Q: Which surface of the putative mutator protein MutT4 does this nanobody cover?

The bacterial target is: MTRPPTIKKRISSGGVIFRISENNIEVVLVAVRGRSWCIPKGIIEKGEDPPAAALREVREETGLAGEILDKIGWISYWFFLKEEMVRIHKTVHFYLLKYIDGKTDDHDDEVDEAKWFTIDEAIKKLSYKSEREIMQKAKAMIEKKLNPES

The starting nanobody is: EVQLVESGGGVVQPGGSLRLSCAASGFTLGRINMYWYRQAAGIERELIASILLGGDTNYVKSVKGRFTISRDNSENTMYLQMNSLRAEDTGLYYCAKKEYIIIGGGGGGPNAYYYWGQGTLVTVSS

This is the structural model for those sequences.
């Protein structure tokens, strides 16, 4: 080995934006590069706090405006960019957002699709286990808000 | 091939104005969100303005009211009109687009990639 890979950090925020429709909890996922469904998220910009970044990235990727309710949690993982010899430690902070306004038709074309799912369908659709776990936590948090005595 | 070419930078006195251009090729600029970033020497790039597909524009506090982002879809070009320039606006200005890329064999989710131009230098000095 002539040199070790460079290590870099990437810190992102994302949002589980939800609404109640016909007694179902619905959330928005985005599809990227064919069929990889994920929670909308992106890099926290300089001078931006994590919940502000979540709101902005949801708006940019899905066309939707929301209001921060709670922090759900965070995930982190490593990936390797072999051709650049870079290992990235990516952390994503996730927030629960109440849907306020906007339409998913207004999503960026770099996102293939932004779509409402029931939260149970969303858990099944999510391509990554770590994001499914975040969505399961979000479901529990939403259900507690809807029925605080249960 | 995606390319972004910034132009319109220069030297200007405080209080002056400049209009930056970002010529895009390899994609349709009007169908995606587009971004302006700037970078002072020795500091990481800072998002300063964005224009979303639906036409909404967003600005960071330090430029709001002074800078205006716009685009001309017939020319596949984005602009940044900069008014009331200050010394702290000095820096290299980049236009950018976001794209998701799939890295083979990765264990994580999709990875965002930003395409950048070469940048255009803005110097605000008396």
């Amino acid at each position: 080995m002539t040199r070790p890979p460079t290590i870099k950090k990437r810190i992102s925020s994302g949002g589980v934006i939800f609404r109640i429709s016909e007694n179902n909890i619905e959330v928005v996922l985005v599809a990227v590069r064919g069929r990889s469904w994920c929670i909308p998220k992106g890099i926290i910009e300089k001078g931006e706090d994590p919940p502000a970044a979540a709101l902005r990235e949801v708006r940019e990727e899905t066309g939707l405006a929301g209001e921060i309710l709670d922090k759900i949690g965070w995930i982190s993982y490593w990936f390797f960019l072999k051709e650049e010899m870079v290992r990235i430690h990516k952390t994503v902070h996730f927030y629960l957002l109440k849907y306020i306004d906007g339409k998913t038709d207004d999503h960026d074309d770099e996102v293939d699709e932004a779509k409402w799912f029931t939260i149970d369908e969303a858990i099944k659709k999510l391509s990554y286990k770590s994001e499914r776990e975040i969505m399961q936590k979000a479901k529990a948090m939403i259900e507690k808000k809807l029925n605080p005595e249960s | 091939e995606v390319q972004l070419v910034e132009s319109g930078g220069g030297v200007v006195q405080p209080g002056g104005s400049l209009r930056l251009s970002c010529a895009a090729s390899g994609f349709t600029l009007g169908r995606i969100n587009m971004y302006w970033y700037r970078q002072a020497a020795g500091i990481e790039r800072e998002l300063i303005a964005s224009i979303l597909l639906g036409g909404d524009t967003n600005y960071v506090k330090s430029v709001k009211g002074r800078f205006t982002i716009s685009r001309d879809n017939s020319e596949n070009t984005m602009y940044l009109q900069m008014n009331s320039l200050r010394a702290e606006d000095t820096g290299l200005y980049y236009c950018a687009k976001k794209e998701y890329i799939i890295i083979g064999g990765g264990g994580g989710g999709p990875n965002a990639y930003y395409y950048w131009g070469q940048g255009t230098l803005v110097t605000v000095s008396s």

A: It covers an acidic helix and loop, along with neighboring strands bearing hydrophobic and basic side chains. All structures and binding outcomes here are computed estimates, untested by experiment. Numbering is sequential along each chain, without an antibody scheme.

Q: The first round combines R31N, K98V and G108M. Binder Arg31 and Lys98 form salt bridges with target Asp109 and Glu57, respectively, while Gly108 grazes target Tyr77 and Tyr128. Is this variant a poorer binder than the start?

A: Yes, it is predicted to be far poorer, with no reliable placement on the target. Losing two salt bridges may explain that, though the substitutions cannot be separated.

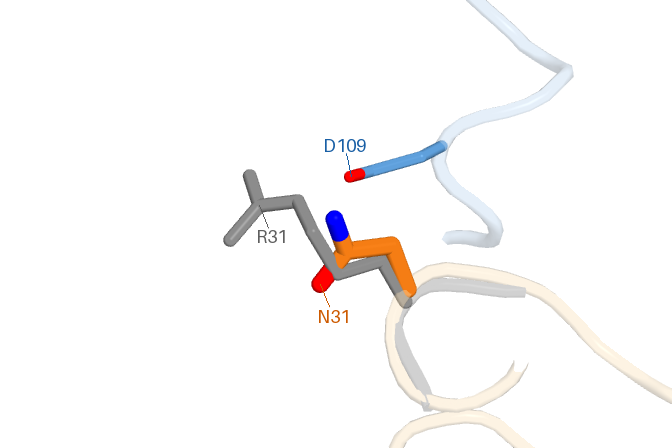
R31N is overlaid on the earlier pose near target Asp109, with the old side chain gray, the new one orange and target residues blue. Throughout, dashed lines are the polar contacts of just the one model drawn; only those that persist from model to model count as bonds in the text.

Q: How does K98H alone, replacing the lysine paired with target Glu57, compare in affinity?

A: It falls far short in the prediction, so the start remains the incumbent, the best design so far. No convincing bound arrangement emerges. Histidine is shorter and mostly neutral, suggesting that this CDR3 position needs lysine's reach or charge.

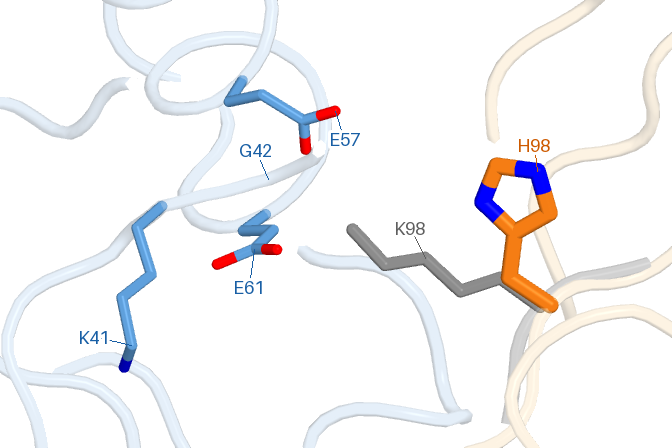
K98H is overlaid on the earlier pose with target Lys41, Gly42, Glu57 and Glu61.

Q: In CDR2, Asp56 forms a salt bridge with target Arg59. After D56I, how well does the nanobody bind?

A: Better than before, by prediction, and D56I is carried forward. Isoleucine rests against the same arginine, whose hydrocarbon stem may offer more than a possibly solvent-exposed charge pair does.

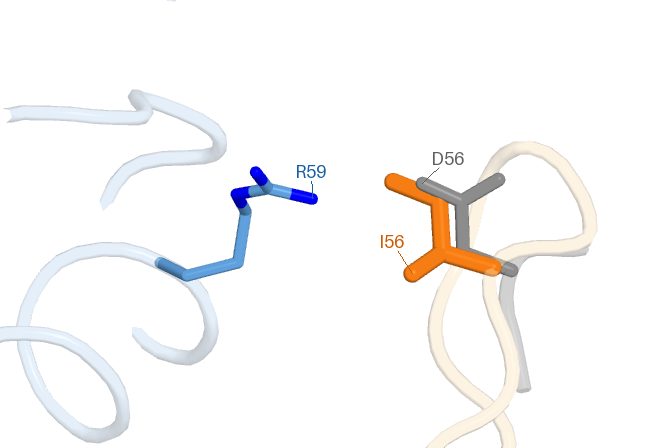
D56I is shown beside target Arg59.

Q: Binder Arg31 holds target Asp109, Ile56 meets target Arg59, and Glu99 brushes target Glu110. Can a variant with R31H, I56T and E99D out-bind the incumbent?

A: No, it is predicted to fall short. His31 only skims the acidic loop, and Thr56 has no stable partner. Those losses probably outweigh a salt bridge between the new Asp99 and target Arg33.

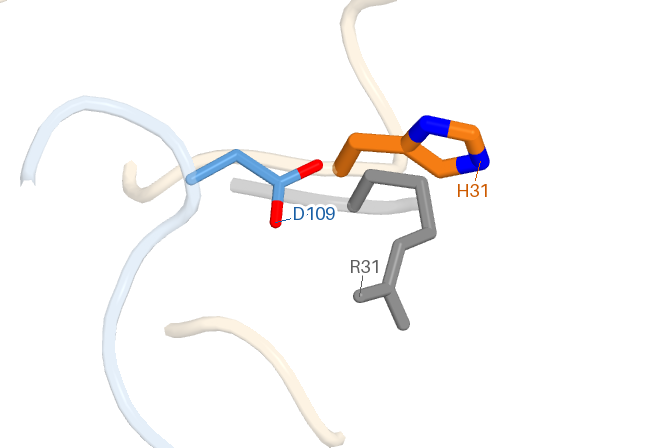
R31H is shown beside target Asp109.

Q: Binder Ile32 lies against target Asp108 and Asp109, while Asn111 touches target Phe79 and hydrogen-bonds to Lys90. Do I32L and N111V make a poorer binder?

A: Yes, the modelled binding is weaker. Leucine keeps the same partners, and valine retains the phenylalanine contact but loses the hydrogen bond. That loss is a plausible cause, although leucine's shape could also matter.

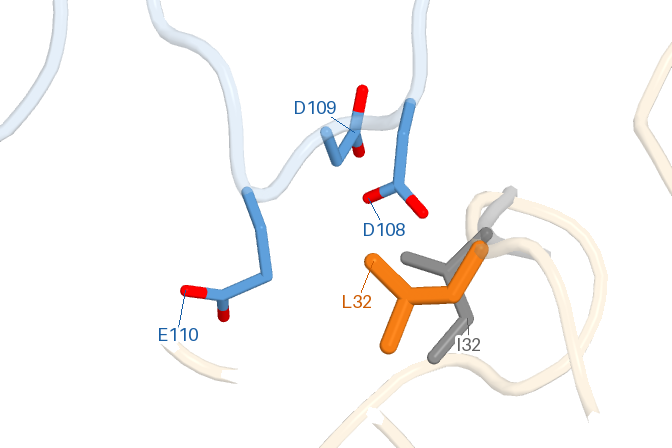
I32L is shown with target Asp108, Asp109 and Glu110.

Q: Pro110 in CDR3 sits against target Val32 and Cys38. How does P110Y compare with the incumbent?

A: It outperforms it in predicted affinity and is kept. Tyrosine retains both contacts and reaches target Val30, Lys41 and Glu61, hydrogen-bonding to Glu61 and the Lys41 backbone. Its own backbone bonds to target Lys90. A ring with a polar tip seems to suit this partly hydrophobic site, even though CDR1 loses some contact with the acidic loop.

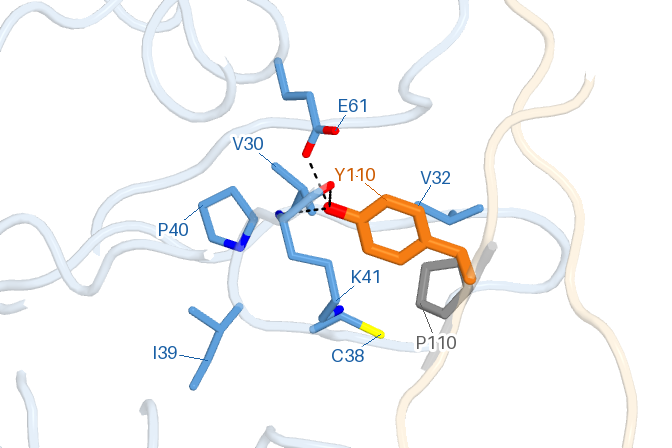
P110Y is shown with target Val30, Val32, Cys38, Lys41 and Glu61.

Q: Tyr100, also in CDR3, rests on target Glu61, Glu110 and Val111. After Y100N, how well does the nanobody bind?

A: Far less well, according to the prediction. Asparagine hydrogen-bonds to the backbone of target Glu110 but gives up the ring's packing, which a small polar group apparently cannot replace.

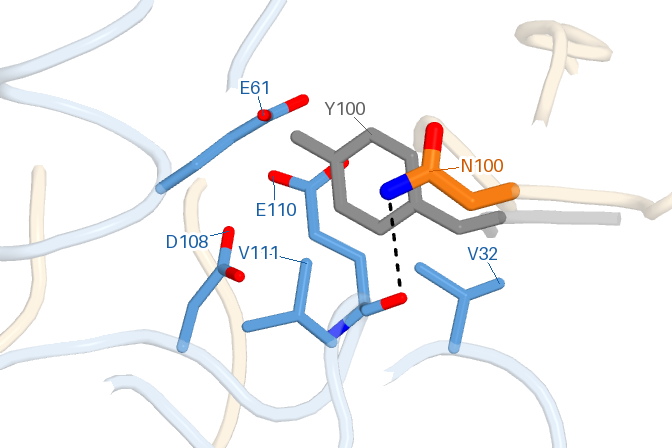
Y100N is shown with target Val32, Glu61, Glu110 and Val111.

Q: Can L52F with Y100R out-bind the incumbent? They replace that same tyrosine and CDR2's Leu52, which lies against target Arg59 and Glu60.

A: No, the pair is predicted to fall far short, and its placement is too uncertain to assign contacts. Losing the tyrosine ring may contribute, as may crowding by phenylalanine.

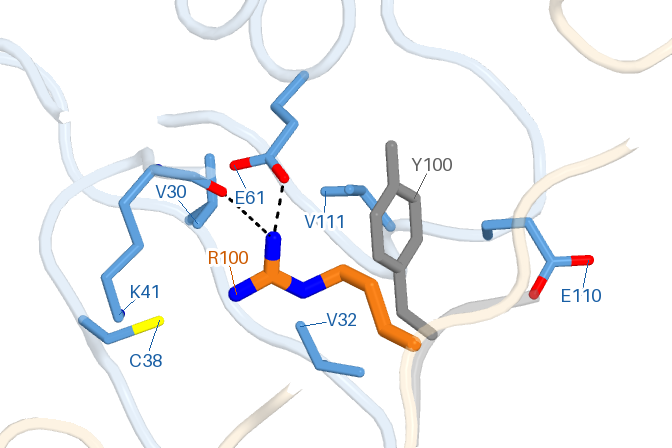
Y100R is shown with target Val32, Glu61, Glu110 and Val111.

Q: Next come Y35N, G108S and Y110W. Binder Tyr35 hydrogen-bonds to target Glu60, the Gly108 backbone to target Lys41, and Tyr110 to target Lys41, Glu61 and Lys90. Is this variant a poorer binder?

A: Yes, far poorer in the model. Asn35 has no lasting contact, and Trp110 keeps hydrophobic packing but none of the tyrosine's hydrogen bonds. Ser108 retains its backbone bond and adds packing, so the lost tyrosine interactions are the likelier cause.

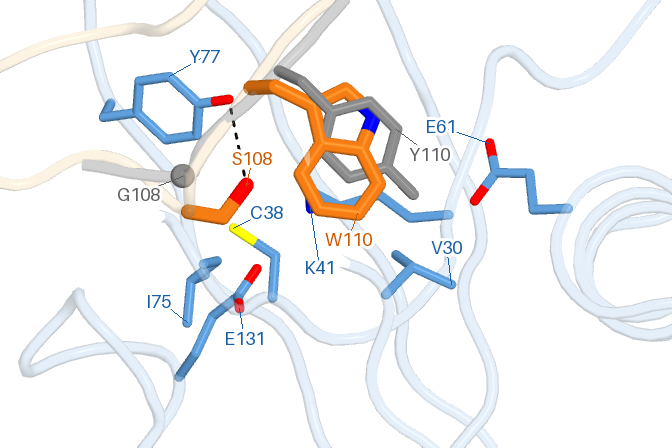
Y110W and G108S are shown with target Val30, Cys38, Lys41, Glu61 and Tyr77.

Q: In the incumbent, binder Glu99 now forms a salt bridge with target Arg33. How does E99G compare in affinity?

A: It matches the incumbent closely in the prediction and is not adopted in this round. Glycine merely brushes target Glu110, which suggests that the bridge contributes little overall.

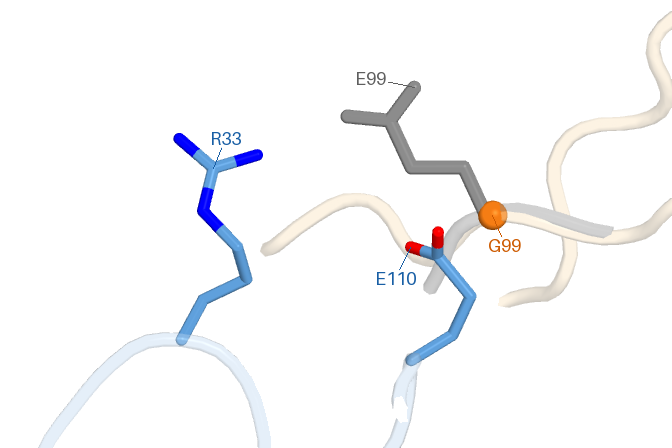
E99G is shown with target Arg33 and Glu110.

Q: Binder Asn33 hydrogen-bonds to target Asp108 and the Glu60 backbone, Asn111 to target Arg10 and Lys90, and Tyr114 to target Glu45. After N33D, N111S and Y114N, how well does it bind?

A: It is expected to bind far less well, and no dependable complex emerges. Asp33 would put a negative charge among acidic target residues, a plausible source of repulsion, but either shortened side chain could also lose its bonds.

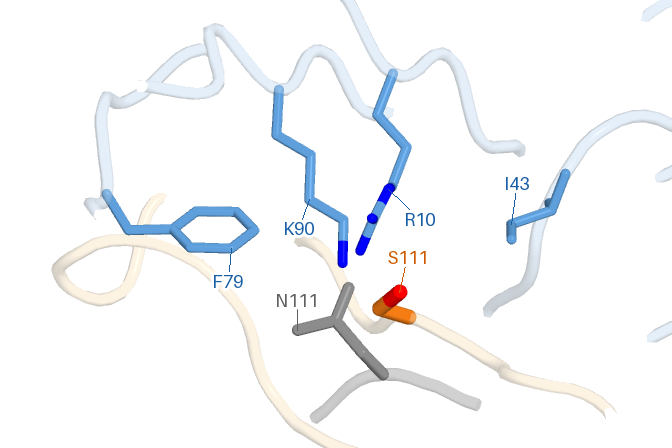
N111S is overlaid on the earlier pose with target Arg10, Ile43, Phe79 and Lys90.

Q: Ile102 in CDR3 touches target Val32 and Arg33. Can I102L out-bind the incumbent?

A: No, the prediction is a tie, so isoleucine stays. Leucine keeps both contacts and adds target Ser36. The site seems to accept either hydrophobic shape.

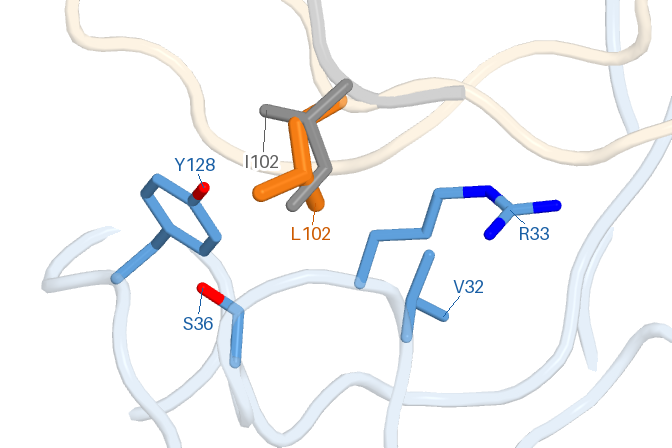
I102L is shown with target Val32, Arg33, Ser36 and Tyr128.

Q: Binder Leu53 only skims target Asp106, His107 and Asp108, and Ala112 in CDR3 has no consistent partner. Do L53V and A112Q make a poorer binder?

A: No, they are predicted to make a better one, and both are kept. Val53 settles against target Asp106. Gln112 reaches target Gly42 and hydrogen-bonds to Glu57, Glu61 and the Ile43 backbone. Its longer polar side chain plausibly helps, though neither substitution is tried alone.

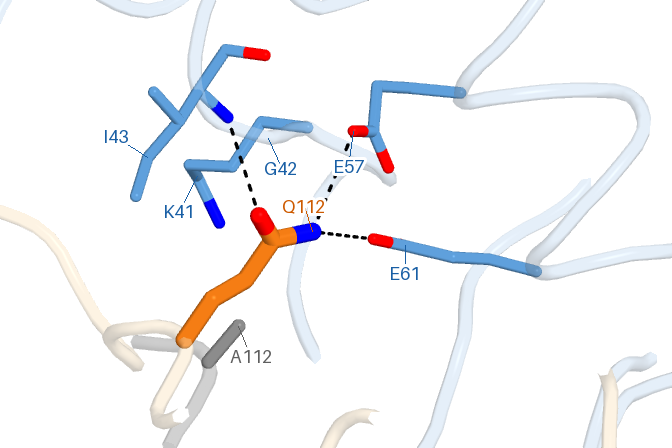
A112Q is shown with target Gly42, Ile43, Glu57 and Glu61.

Q: The backbone of binder Gly107 bonds to target Ser130, and Tyr110 fills the site between target Val30 and Glu61. How does G107Y with Y110R compare?

A: It falls short in computed affinity. Tyr107 trades the backbone bond for contact with target Tyr77. Arg110 forms a salt bridge with target Glu61, but loses Val30 and approaches the positive Lys41. Repulsion and reduced packing may both count.

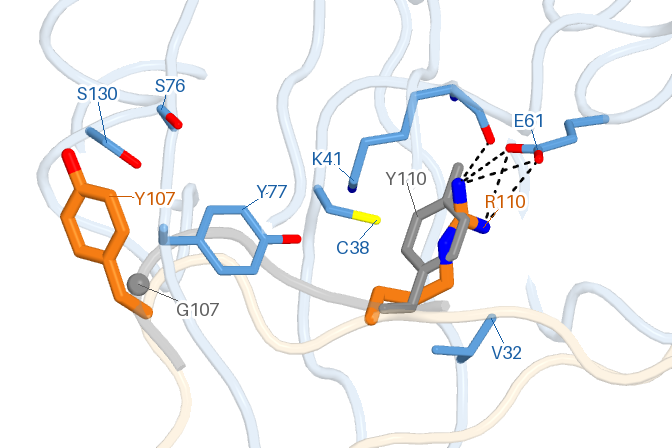
Y110R and G107Y are shown with target Lys41, Glu61, Tyr77 and Ser130.

Q: Binder Tyr100 now contacts target Val32, Glu61, Glu110 and Val111. After Y100R alone, how well does it bind?

A: Less well than before, the model indicates. Arginine forms salt bridges with target Glu61 and Asp108 but loses contact with Val32 and Glu110. As with asparagine, new polar bonds seem not to make up for the ring.

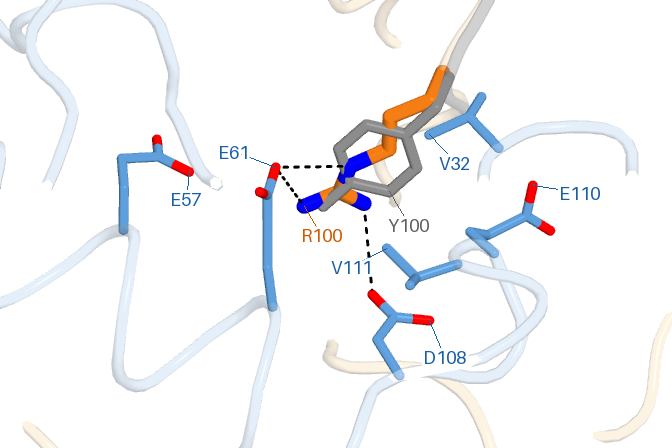
Y100R is shown with target Val32, Glu61, Asp108, Glu110 and Val111.

Q: Binder Glu99 sits near the like-charged target Glu110. Asn111 bonds to target Arg10 and Lys90 and touches Phe79, while Tyr114 bonds to target Glu45. Can E99G, N111E and Y114F together out-bind the incumbent?

A: Yes, by prediction they can, and all three are carried forward. Glu111 forms salt bridges with target Arg10 and Lys90, hydrogen-bonds to Tyr77 and still touches Phe79. Gly99 removes a possible repulsion, while Phe114 gives up its hydrogen bond. Given the earlier tie for E99G, the new bridges are a likely explanation, but their effect is not isolated.

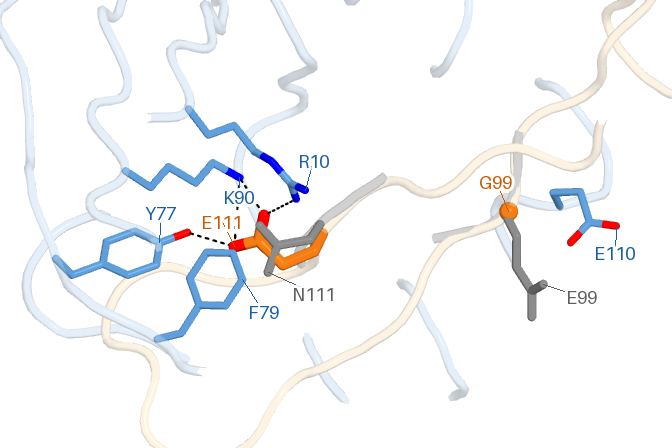
N111E and E99G are shown with target Arg10, Tyr77, Phe79, Lys90 and Glu110.

Q: Binder Gly106 grazes target Tyr77, and Gly107 has its backbone bond to target Ser130. Do G106V and G107V make a poorer binder?

A: No, an equivalent one in the model, so the glycines stay. Val106 lies against target Tyr77 and Phe79, while Val107 loses the bond. Gain and loss may cancel.

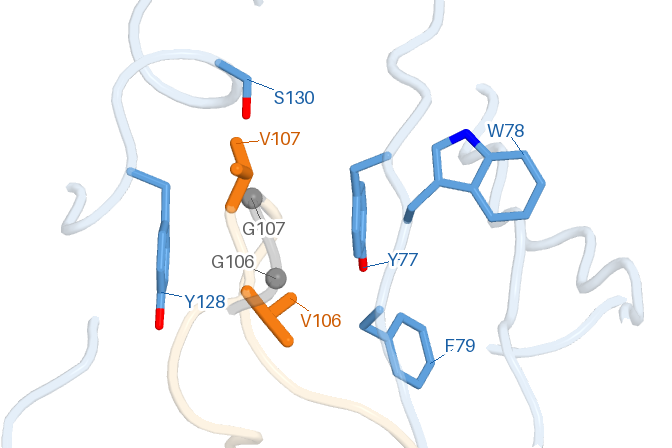
G107V and G106V are shown with target Tyr77, Phe79, Tyr128 and Ser130.

Q: Binder Val53 touches target Asp106, and Gly108 makes glancing contacts around target Tyr77. How does V53N with G108M compare?

A: Its predicted affinity closely matches that of the incumbent, which stays. Asn53 keeps its contact and bonds to the backbone of target His107, and Met108 leans on target Tyr77. Binder Gly107 loses its bond to target Ser130, perhaps offsetting these additions.

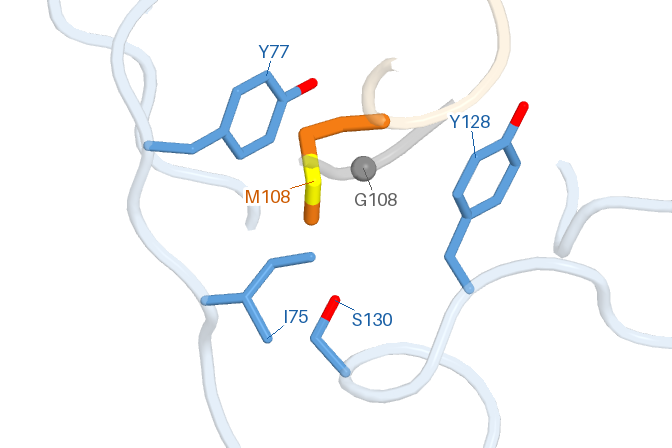
G108M is shown with target Ile75, Tyr77, Tyr128 and Ser130.

Q: Which design ranks best overall?

A: The one carrying L53V, D56I, E99G, P110Y, N111E, A112Q and Y114F, which is predicted to bind far better than the start, with a confidently modelled interface.

Its sequence is: EVQLVESGGGVVQPGGSLRLSCAASGFTLGRINMYWYRQAAGIERELIASILVGGITNYVKSVKGRFTISRDNSENTMYLQMNSLRAEDTGLYYCAKKGYIIIGGGGGGYEQYFYWGQGTLVTVSS

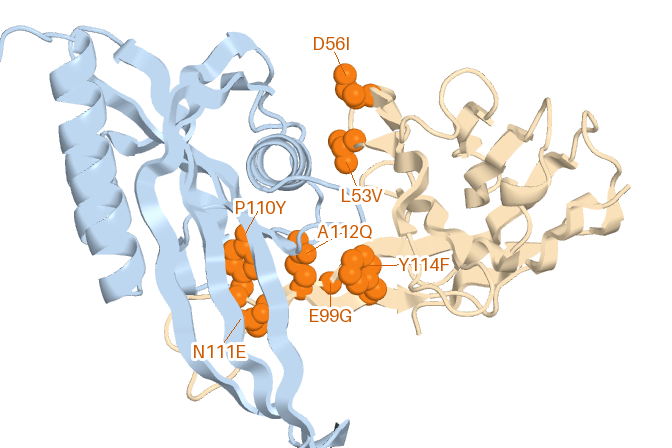
The whole final complex shows the target in pale blue and the binder in pale orange, with side chains that differ from the start as orange spheres.

Q: What does this target want from a binder?

A: The predictions favor tyrosines at binder positions 100 and 110, both packed around target Val32 and Glu61, and a long positive side chain at 98, where lysine pairs with target Glu57 and Glu60. They also prefer isoleucine to aspartate at 56, although its contact is not evident in the final complex.

With less certainty, because the evidence comes from combined substitutions, they favor binder Glu111 against target Arg10 and Lys90, and Gln112 reaching the acidic helix. In CDR1 they similarly favor Arg31, Asn33 and Tyr35, which offer positive charge or hydrogen bonds to the acidic surface.

Binder positions 53, 99, 102 and 106 to 108 appear more tolerant. The predictions argue against replacing Lys98, trading either central tyrosine for arginine simply to gain a salt bridge, and probably placing an acid at position 33.